Side-chain swaps in a nanobody against a ricin-type beta-trefoil lectin

The target was a ricin-type beta-trefoil lectin protein from Actinomycetes: MSRTRKRQMIRAAAVTGAALFTLAAGLTAPAHATPAAPGSFFTIRPDHARGSMCLDVAHASAAHGADVVQARCTPGNRNQHWTLVPLGGNLFEIRPRHAGNKCLDVANASRAHGADVIQGGRCTGGSNQAWFFRGSTETSRGQVVPSIGGLVEVRPSHARSMCLDVAHLSIAHGANVLQGRCWNGPNQLWRFTPAR

The starting nanobody, numbered sequentially rather than by an antibody scheme, was: QVQLVESGGGLAQAGGSLRLSCAASGRTFSIAVMAWFRQPPGKEREFVAAGLFEEGATYYADSVKGRFTISRDNAKNTVYLQMNSLKPEDTAVYYCAAQAKYYTNPNDPFDYWGQGTQVTVSS

Predicted starting complex, target first:
Amino acid sequence: MSRTRKRQMIRAAAVTGAALFTLAAGLTAPAHATPAAPGSFFTIRPDHARGSMCLDVAHASAAHGADVVQARCTPGNRNQHWTLVPLGGNLFEIRPRHAGNKCLDVANASRAHGADVIQGGRCTGGSNQAWFFRGSTETSRGQVVPSIGGLVEVRPSHARSMCLDVAHLSIAHGANVLQGRCWNGPNQLWRFTPAR
Amino acid sequence: QVQLVESGGGLAQAGGSLRLSCAASGRTFSIAVMAWFRQPPGKEREFVAAGLFEEGATYYADSVKGRFTISRDNAKNTVYLQMNSLKPEDTAVYYCAAQAKYYTNPNDPFDYWGQGTQVTVSS
Repeated sequence: MSRTRKRQMIRAAAVTGAALFTLAAGLTAPAHATPAAPGSFFTIRPDHARGSMCLDVAHASAAHGADVVQARCTPGNRNQHWTLVPLGGNLFEIRPRHAGNKCLDVANASRAHGADVIQGGRCTGGSNQAWFFRGSTETSRGQVVPSIGGLVEVRPSHARSMCLDVAHLSIAHGANVLQGRCWNGPNQLWRFTPAR
Repeated sequence: QVQLVESGGGLAQAGGSLRLSCAASGRTFSIAVMAWFRQPPGKEREFVAAGLFEEGATYYADSVKGRFTISRDNAKNTVYLQMNSLKPEDTAVYYCAAQAKYYTNPNDPFDYWGQGTQVTVSS
């Protein structure tokens, strides 16, 4: 009597069940994260501060040369809201909401580690005001942008080995933001989160 | 004027443990950040772990989280890297590095580097 055939039928059912479980566990499939669409506003938050700190134009200044700092995220602060303006070639201006004709800028177009990052006067089209992203990215209208909630390096075009950097891993409110040589530290990894 | 000296490297079996030490000497009061980097054979140097010298916050690369622990003995001016559950992929030269509170090198993100210690993990 065919006891051996019942074992073979059990093997076939197990294979079907494993395949369905694997597909149902498609939680391992890449999530289609939402791109940080140009024109929308975001907070830009350094990873080392665990979501508590935001890229900030100090004192909401509208001046050329205003300090860019890490500051406690405060809902409604337009000087902590940033938008991407495409320049082509996966390059972007990063403009603060409170002063939308200004740009995130590496002071004096310096190529050095430690150079200050500021609010630039007019957006001049200079490569020290043009930024690209590496890390958790998506495509939006043919341009490579951050994934919402993912981690990215923010790199200036004129010095492509440099990263937007919170000095010394500081977790302090008011800590300086600078151009730092990329070393994969959590103070050089940033999350784009929709602004409120 | 800080000098960093690593020790504690060597040969380990997969699944084993090693403890690296980084002894700091000189003007150690000026250190803001201590970190460990590693350079695997034929690869670029990569970040492993970092600690804020005075504030106690610690950070780890994803590849070592849960297996490696950075710690400090302020009395000895020594930073440790406890490496547990070692894998062959952990084979590298390990470097200790420090950032001064007032950085002095515009070309390197860390102001002081040790000479490195070899860690070899066999299957």

All structures and binding outcomes here were computed predictions, not laboratory measurements.

The first candidate carried V33Y and K101S, which sharply lowered predicted binding against the starting design, the initial template. The binder's Val33 in CDR1 had rested against the target's His168 and Leu169, while Lys101 in CDR3 hydrogen-bonded to His168 through its backbone. The candidate could not be placed reliably, so crowding by the larger tyrosine was only a possible explanation.

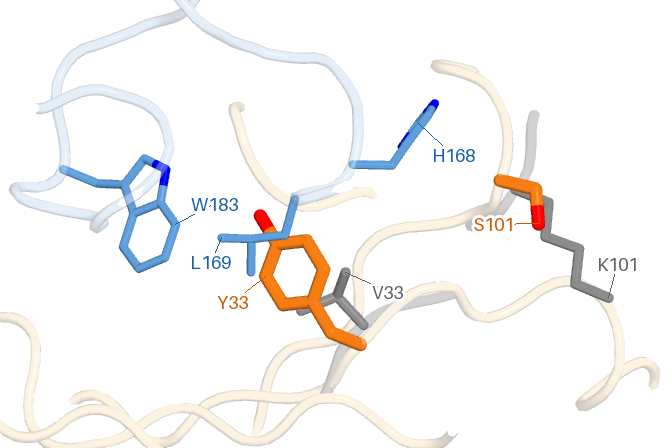
V33Y and K101S near the target's His168, Leu169 and Trp183, with old side chains gray, new ones orange and target residues blue. Dashes in these pictures mark polar contacts in a single prediction; a bond that most other predictions lack is treated as absent in the text.

In the same binder, P106H and F110W reduced predicted binding. In the template's CDR3, Pro106 made a backbone-to-backbone hydrogen bond with the target's His113, and Phe110 lay against its Trp183. Losing proline's rigidity or enlarging the aromatic ring might have disturbed this fit, but the new position was uncertain.

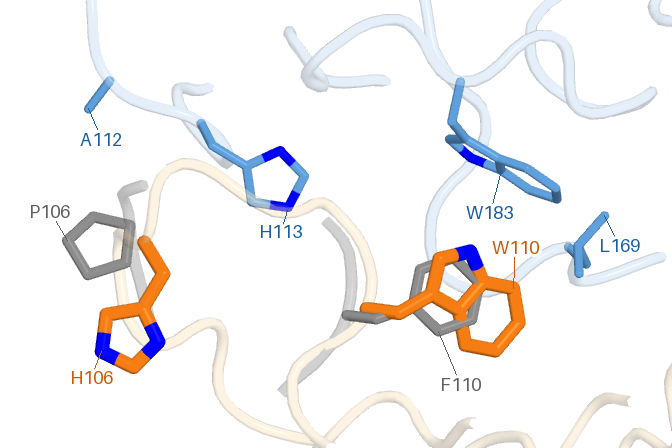
P106H and F110W with the target's Ala112, His113, Leu169 and Trp183.

A57V and D108G made the binder stickier toward the target in the prediction. Val57 in CDR2 grazed the target's Ile171, whereas alanine had made no consistent contact. Gly108 in CDR3 stayed at the fringe of the target's His113 and reached Arg181, and the binder's Pro109 gained a backbone hydrogen bond to His113. Glycine, which tolerates unusual backbone angles, may have let the loop settle, although neither swap was tested alone. This candidate became the template.

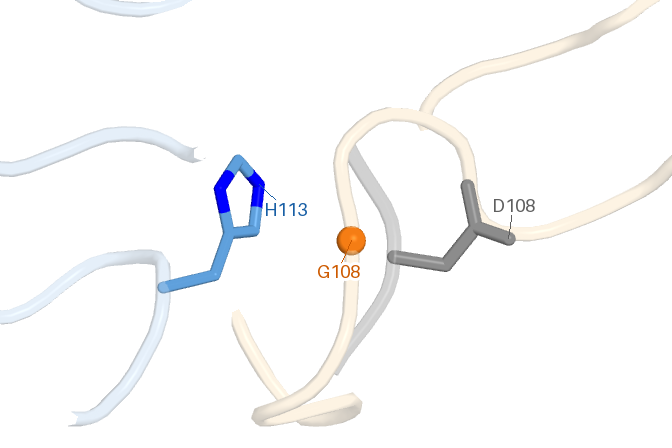
D108G beside the target's His113.

The A50Y and N105T candidate was predicted to bind far more weakly than the template. Tyr50 in CDR2 pressed against the target's Leu169 and hydrogen-bonded to its backbone, much more than alanine had done. Thr105 in CDR3, like asparagine, only brushed the target's His113. However, the binder's Tyr59 lost Leu169, and Pro106 and Pro109 both lost their bonds to His113. The local gain apparently came at the expense of the wider fit.

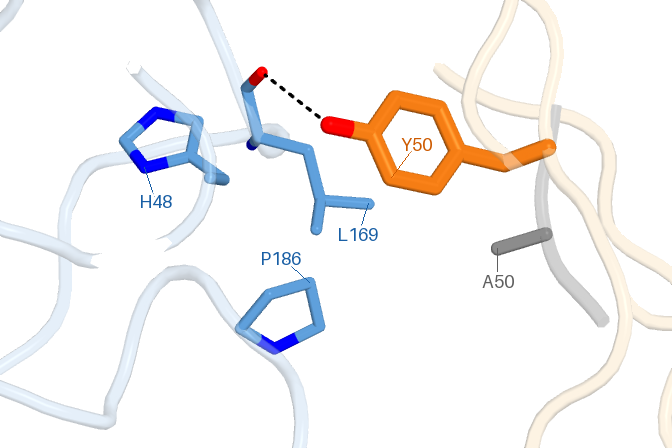
A50Y with the target's His48, Leu169 and Pro186.

With L52F and Y103E in place, modelled engagement was far worse than the template's. The binder's Leu52 in CDR2 had skimmed target residues His168 to Ile171, while Tyr103 in CDR3 nestled against the target's His113, Gly114, His168 and Leu178. No dependable structure emerged, but a charged glutamate was plausibly a poor substitute for that broad ring.

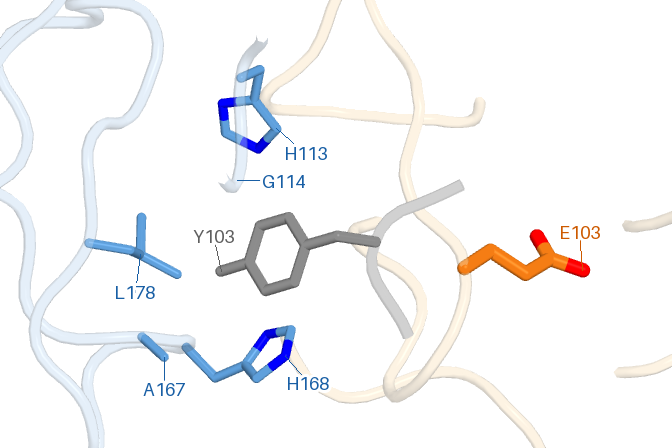
Y103E with the target's His113, Gly114, Ala167, His168 and Leu178.

V33I and F110I were expected to weaken binding greatly. The binder's Val33 had sat against the target's His168, and Phe110 against its Trp183. Both swaps preserved hydrophobic character, yet the complex became uncertain, suggesting that shape mattered at one or both sites.

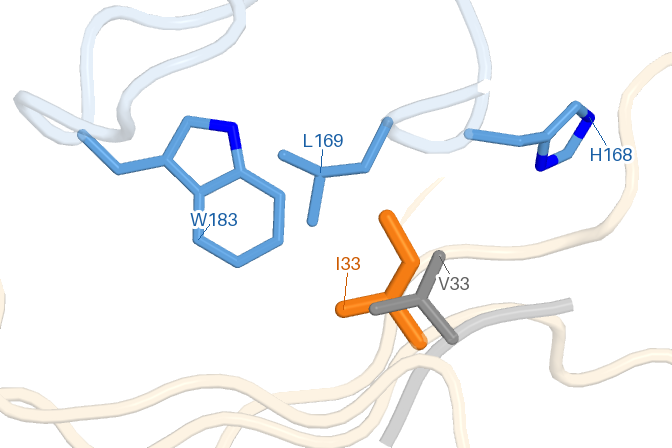
V33I with the target's His168, Leu169 and Trp183.

Here A50F and Y103M lowered predicted binding steeply, leaving no trustworthy placement. The binder's small Ala50 had just reached the target's Leu169, and a ring there again accompanied a loss. Methionine also lacked the flat face that Tyr103 had offered to the target's His113, Gly114, His168 and Leu178. Either swap could have been responsible.

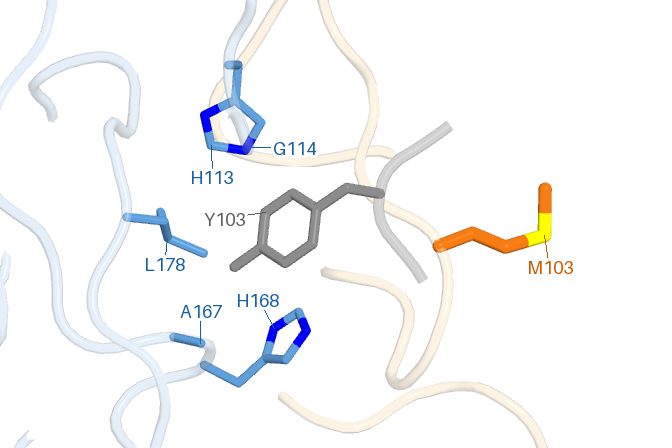
Y103M, laid onto the earlier design's pose, with the target's His113, Gly114, Ala167, His168 and Leu178.

In this binder, P106M and P109A greatly reduced predicted binding. Met106 gave up proline's contact with the target's Ala112 and its backbone bond to His113. Ala109 still met the target's Trp183 but no longer lay against Arg181 or bonded to His113. The prolines had probably held CDR3 in a shape that presented its backbone to the target.

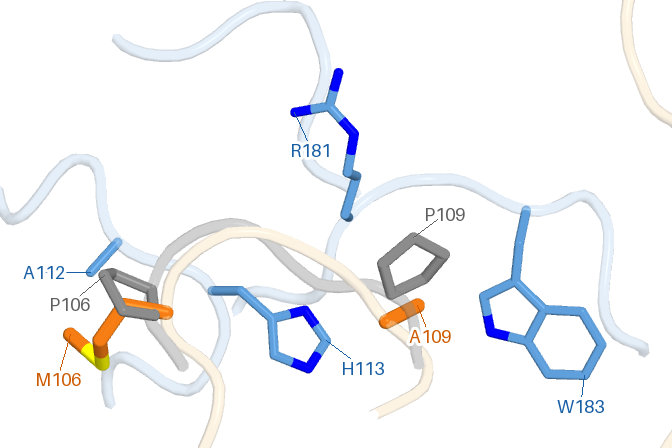
P106M and P109A with the target's Ala112, His113, Arg181 and Trp183.

N105Y and F110W left the binder much less sticky in the model. The binder's Asn105 had been only marginally in touch with the target's His113, while Phe110 leaned on its Trp183. Both replacements added bulk, but the structure was too uncertain to show whether either clashed.

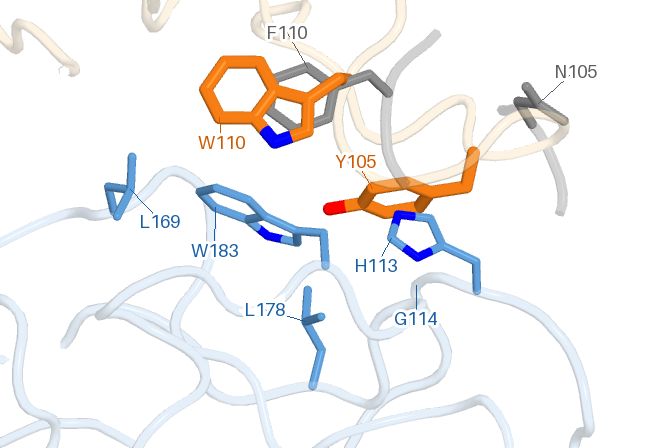
N105Y and F110W with the target's His113, Gly114, Leu169, Leu178 and Trp183.

Set against the template, the N107R and G108P candidate was computed to bind far more weakly. Asn107 in CDR3 had bonded through its backbone to the target's Arg181, but Arg107 made no lasting contact, perhaps because like charges repel. Pro108 sat more snugly against the target's His113 and Arg181 than glycine had. Even so, the binder's Pro106 and Pro109 lost their His113 bonds, and Ala32 in CDR1 lost the target's His168.

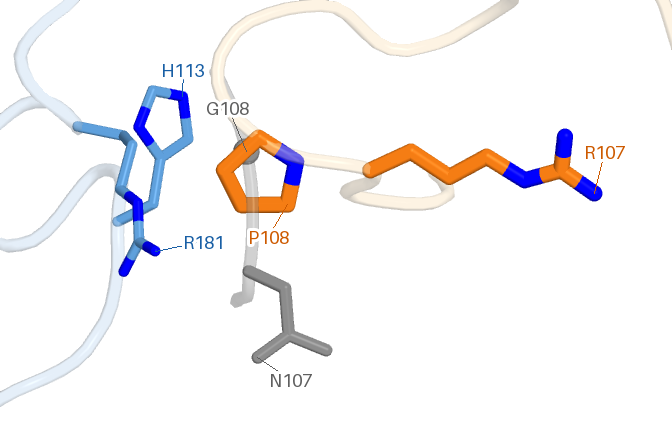
N107R and G108P with the target's His113 and Arg181.

With N107L and G108A in place, predicted engagement was worse than the template's. Leu107 kept the backbone bond to the target's Arg181, and Ala108 kept glycine's light contacts. The binder's Tyr103 gained a bond to the target's His168 backbone, but Pro109 lost its bond to His113. Even a methyl group at position 108 may have restricted the loop.

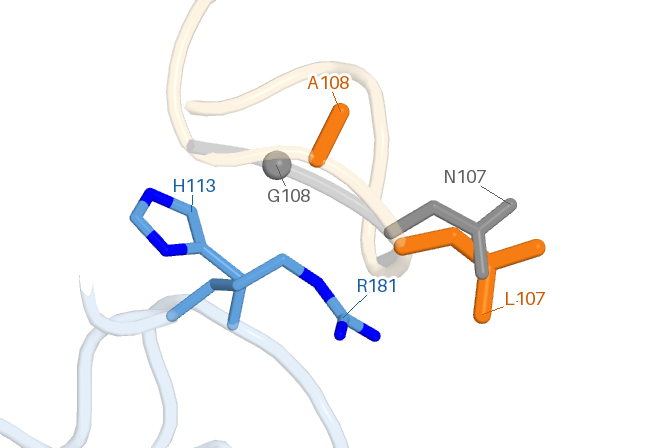
N107L and G108A with the target's His113 and Arg181.

Y59W and G108D were expected to leave binding about as it was. Trp59 in CDR2 retained tyrosine's bond to the target's His48 backbone and its contacts with His48, Leu169 and Pro186, and added Ile171. Asp108 remained peripheral. Again the binder's Tyr103 gained a bond to His168 while Pro109 lost its bond to His113. Gains and losses may have cancelled, and the template was kept.

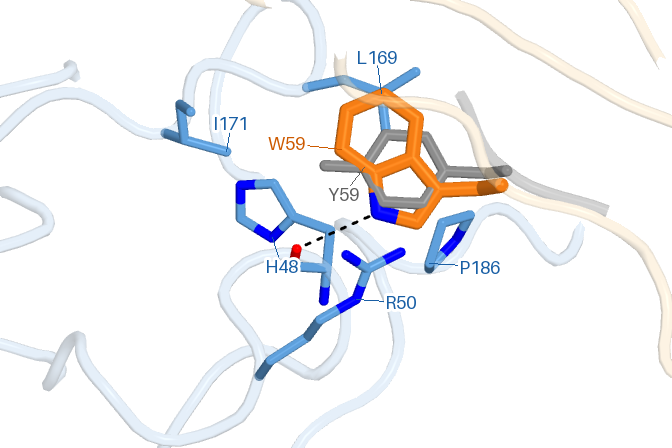
Y59W with the target's His48, Arg50, Leu169, Ile171 and Pro186.

Here Y59P and N107Q lowered predicted binding drastically. The binder's Tyr59 had hydrogen-bonded to the target's His48, and Asn107 to its Arg181. Proline lacks a backbone NH and may have distorted the strand at the end of CDR2, though no reliable model was available to confirm this.

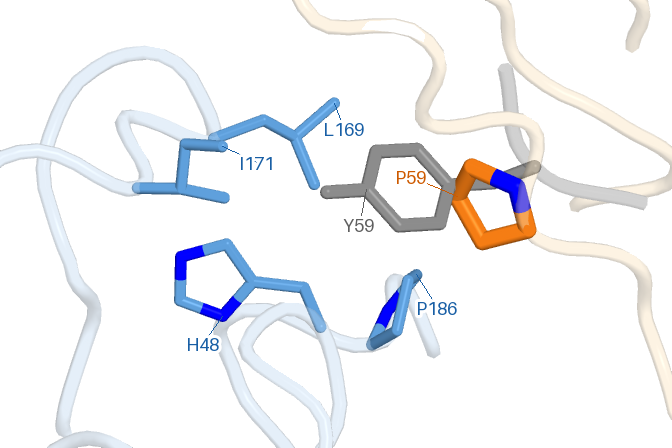
Y59P with the target's His48, Leu169, Ile171 and Pro186.

In this binder, L52Y and G108D strongly reduced predicted binding. Tyr52 made fuller contact with the target's His168 and Ser170 than leucine had, and the binder's Glu55 gained hydrogen bonds to Ser170 and the Ile171 backbone. Asp108 stayed at the margin, but the binder's Tyr59 lost its His48 bond and Pro109 its His113 bond. Since G108D had been tolerated alongside Y59W, suspicion fell on the bulky ring at position 52.

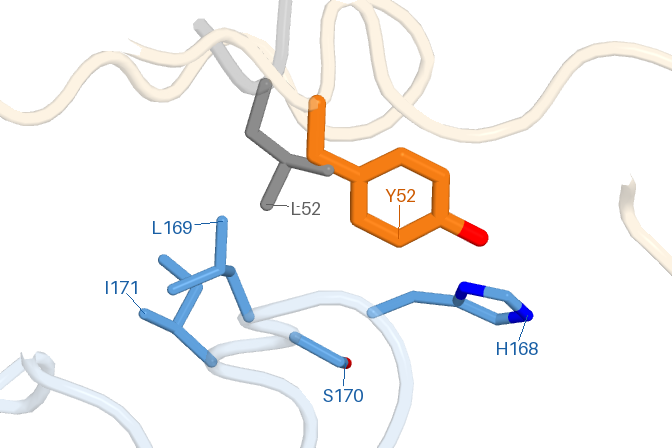
L52Y with the target's His168, Leu169, Ser170 and Ile171.

L52N alone made the binder stickier in the prediction. Asn52 replaced leucine's glancing contacts with a hydrogen bond to the target's His168 backbone. The binder's Glu55 again bonded to the target's Ser170 and Ile171, this time without losses elsewhere. A compact polar side chain seemed to suit this loop's available backbone better than leucine or a ring. This candidate became the template.

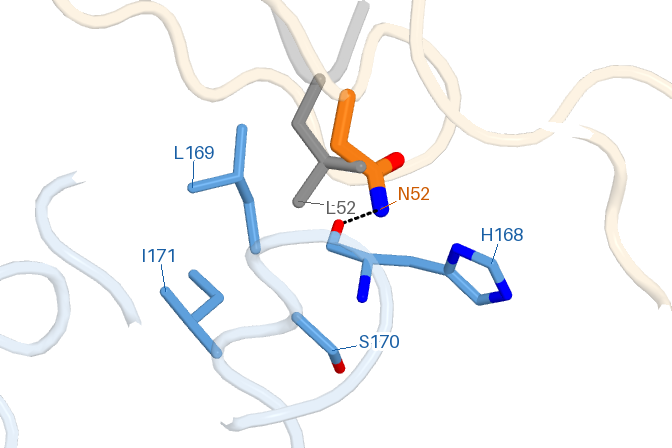
L52N with the target's His168, Leu169, Ser170 and Ile171.

The Y59G and Q99E candidate was predicted to bind more tightly than the template. Gly59 surrendered tyrosine's contacts with the target's His48 and Leu169 and only grazed Pro186. Meanwhile the binder's Val57 settled against Leu169, and framework Phe47 reached the target's Asn184. Glu99 in CDR3 kept glutamine's contact and hydrogen bond with the target's His168. Its charge may have strengthened that bond, or removing the ring may have allowed a closer fit. Both swaps entered the template.

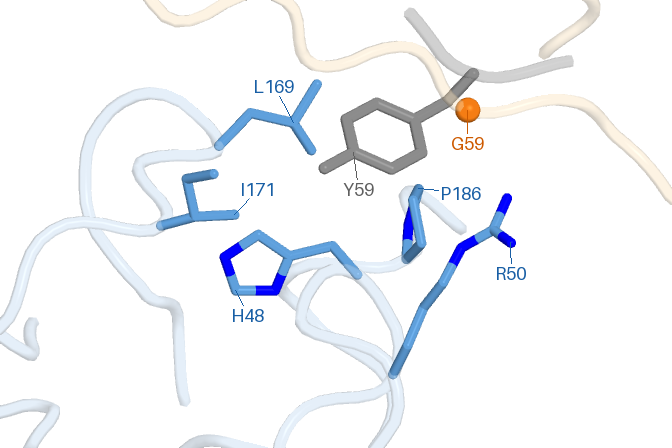
Y59G with the target's His48, Arg50, Leu169, Ile171 and Pro186.

With E55Y and G108R in place, modelled engagement was much poorer than the template's. Tyr55 in CDR2 lay against the target's Ser170 and Ile171 but made neither of glutamate's hydrogen bonds. Arg108 added no firm contact, while the binder's Tyr103 lost a bond to the target's His168 and Pro109 lost its bond to His113. Surface contact apparently did not compensate for the missing polar links.

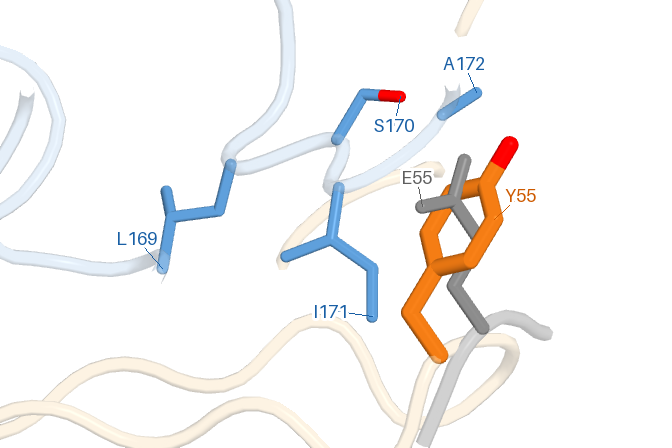
E55Y with the target's Leu169, Ser170, Ile171 and Ala172.

P109G and F110Y were expected to weaken binding severely. Gly109 lost proline's bond to the target's His113 and its close fit against Arg181 and Trp183. Tyr110 still met Trp183, as phenylalanine had, but the binder's Phe47 lost the target's Asn184. The contacts pointed more toward the missing proline, without isolating it.

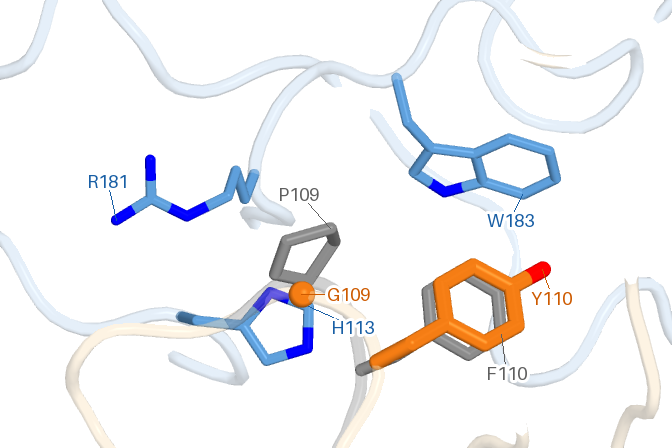
P109G and F110Y with the target's His113, Arg181 and Trp183.

The best design combined L52N, A57V, Y59G, Q99E and D108G. It was predicted to bind far better than the starting nanobody, with a confidently modelled interface.

Its sequence was: QVQLVESGGGLAQAGGSLRLSCAASGRTFSIAVMAWFRQPPGKEREFVAAGNFEEGVTGYADSVKGRFTISRDNAKNTVYLQMNSLKPEDTAVYYCAAEAKYYTNPNGPFDYWGQGTQVTVSS

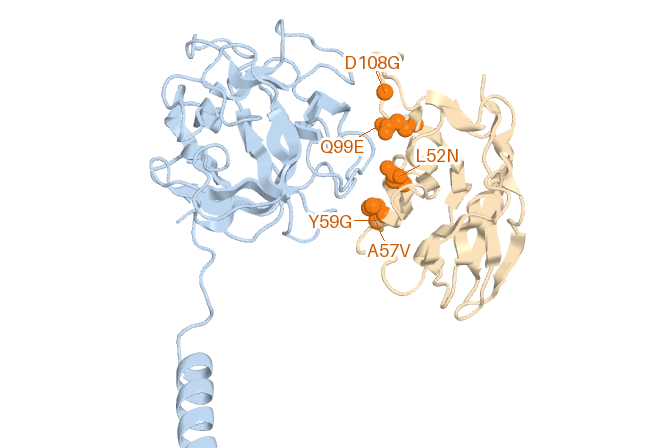
The final complex, with the target pale blue, the binder pale orange and side chains that differ from the start as orange spheres.

The predictions favored a binder that surrounded the target's His168, with Ala32 and Val33 against it and hydrogen bonds from Asn52, Glu99, Tyr103 and the Lys101 backbone. The target's Trp183 drew a hydrophobic cluster of Phe37, Phe47, Ala50, Pro109 and Phe110. Along the target's Leu169 to Ile171, the preferred partners were a small hydrophobic Val57 and a hydrogen-bonding Glu55, while a large side chain at binder position 59 was dispensable.

The target's His113 and Arg181 were held largely by the backbone of CDR3, where the models favored prolines at 106 and 109 around Asn107 and Gly108. Every replacement of that glycine that could be modelled lacked the Pro109 bond to His113. The predictions argued against rings at binder positions 50 and 52, against removing those prolines, and against replacing Val33, Tyr103 or Phe110, although these warnings all came from paired swaps. Added contact at one site was generally unhelpful when it cost hydrogen bonds elsewhere.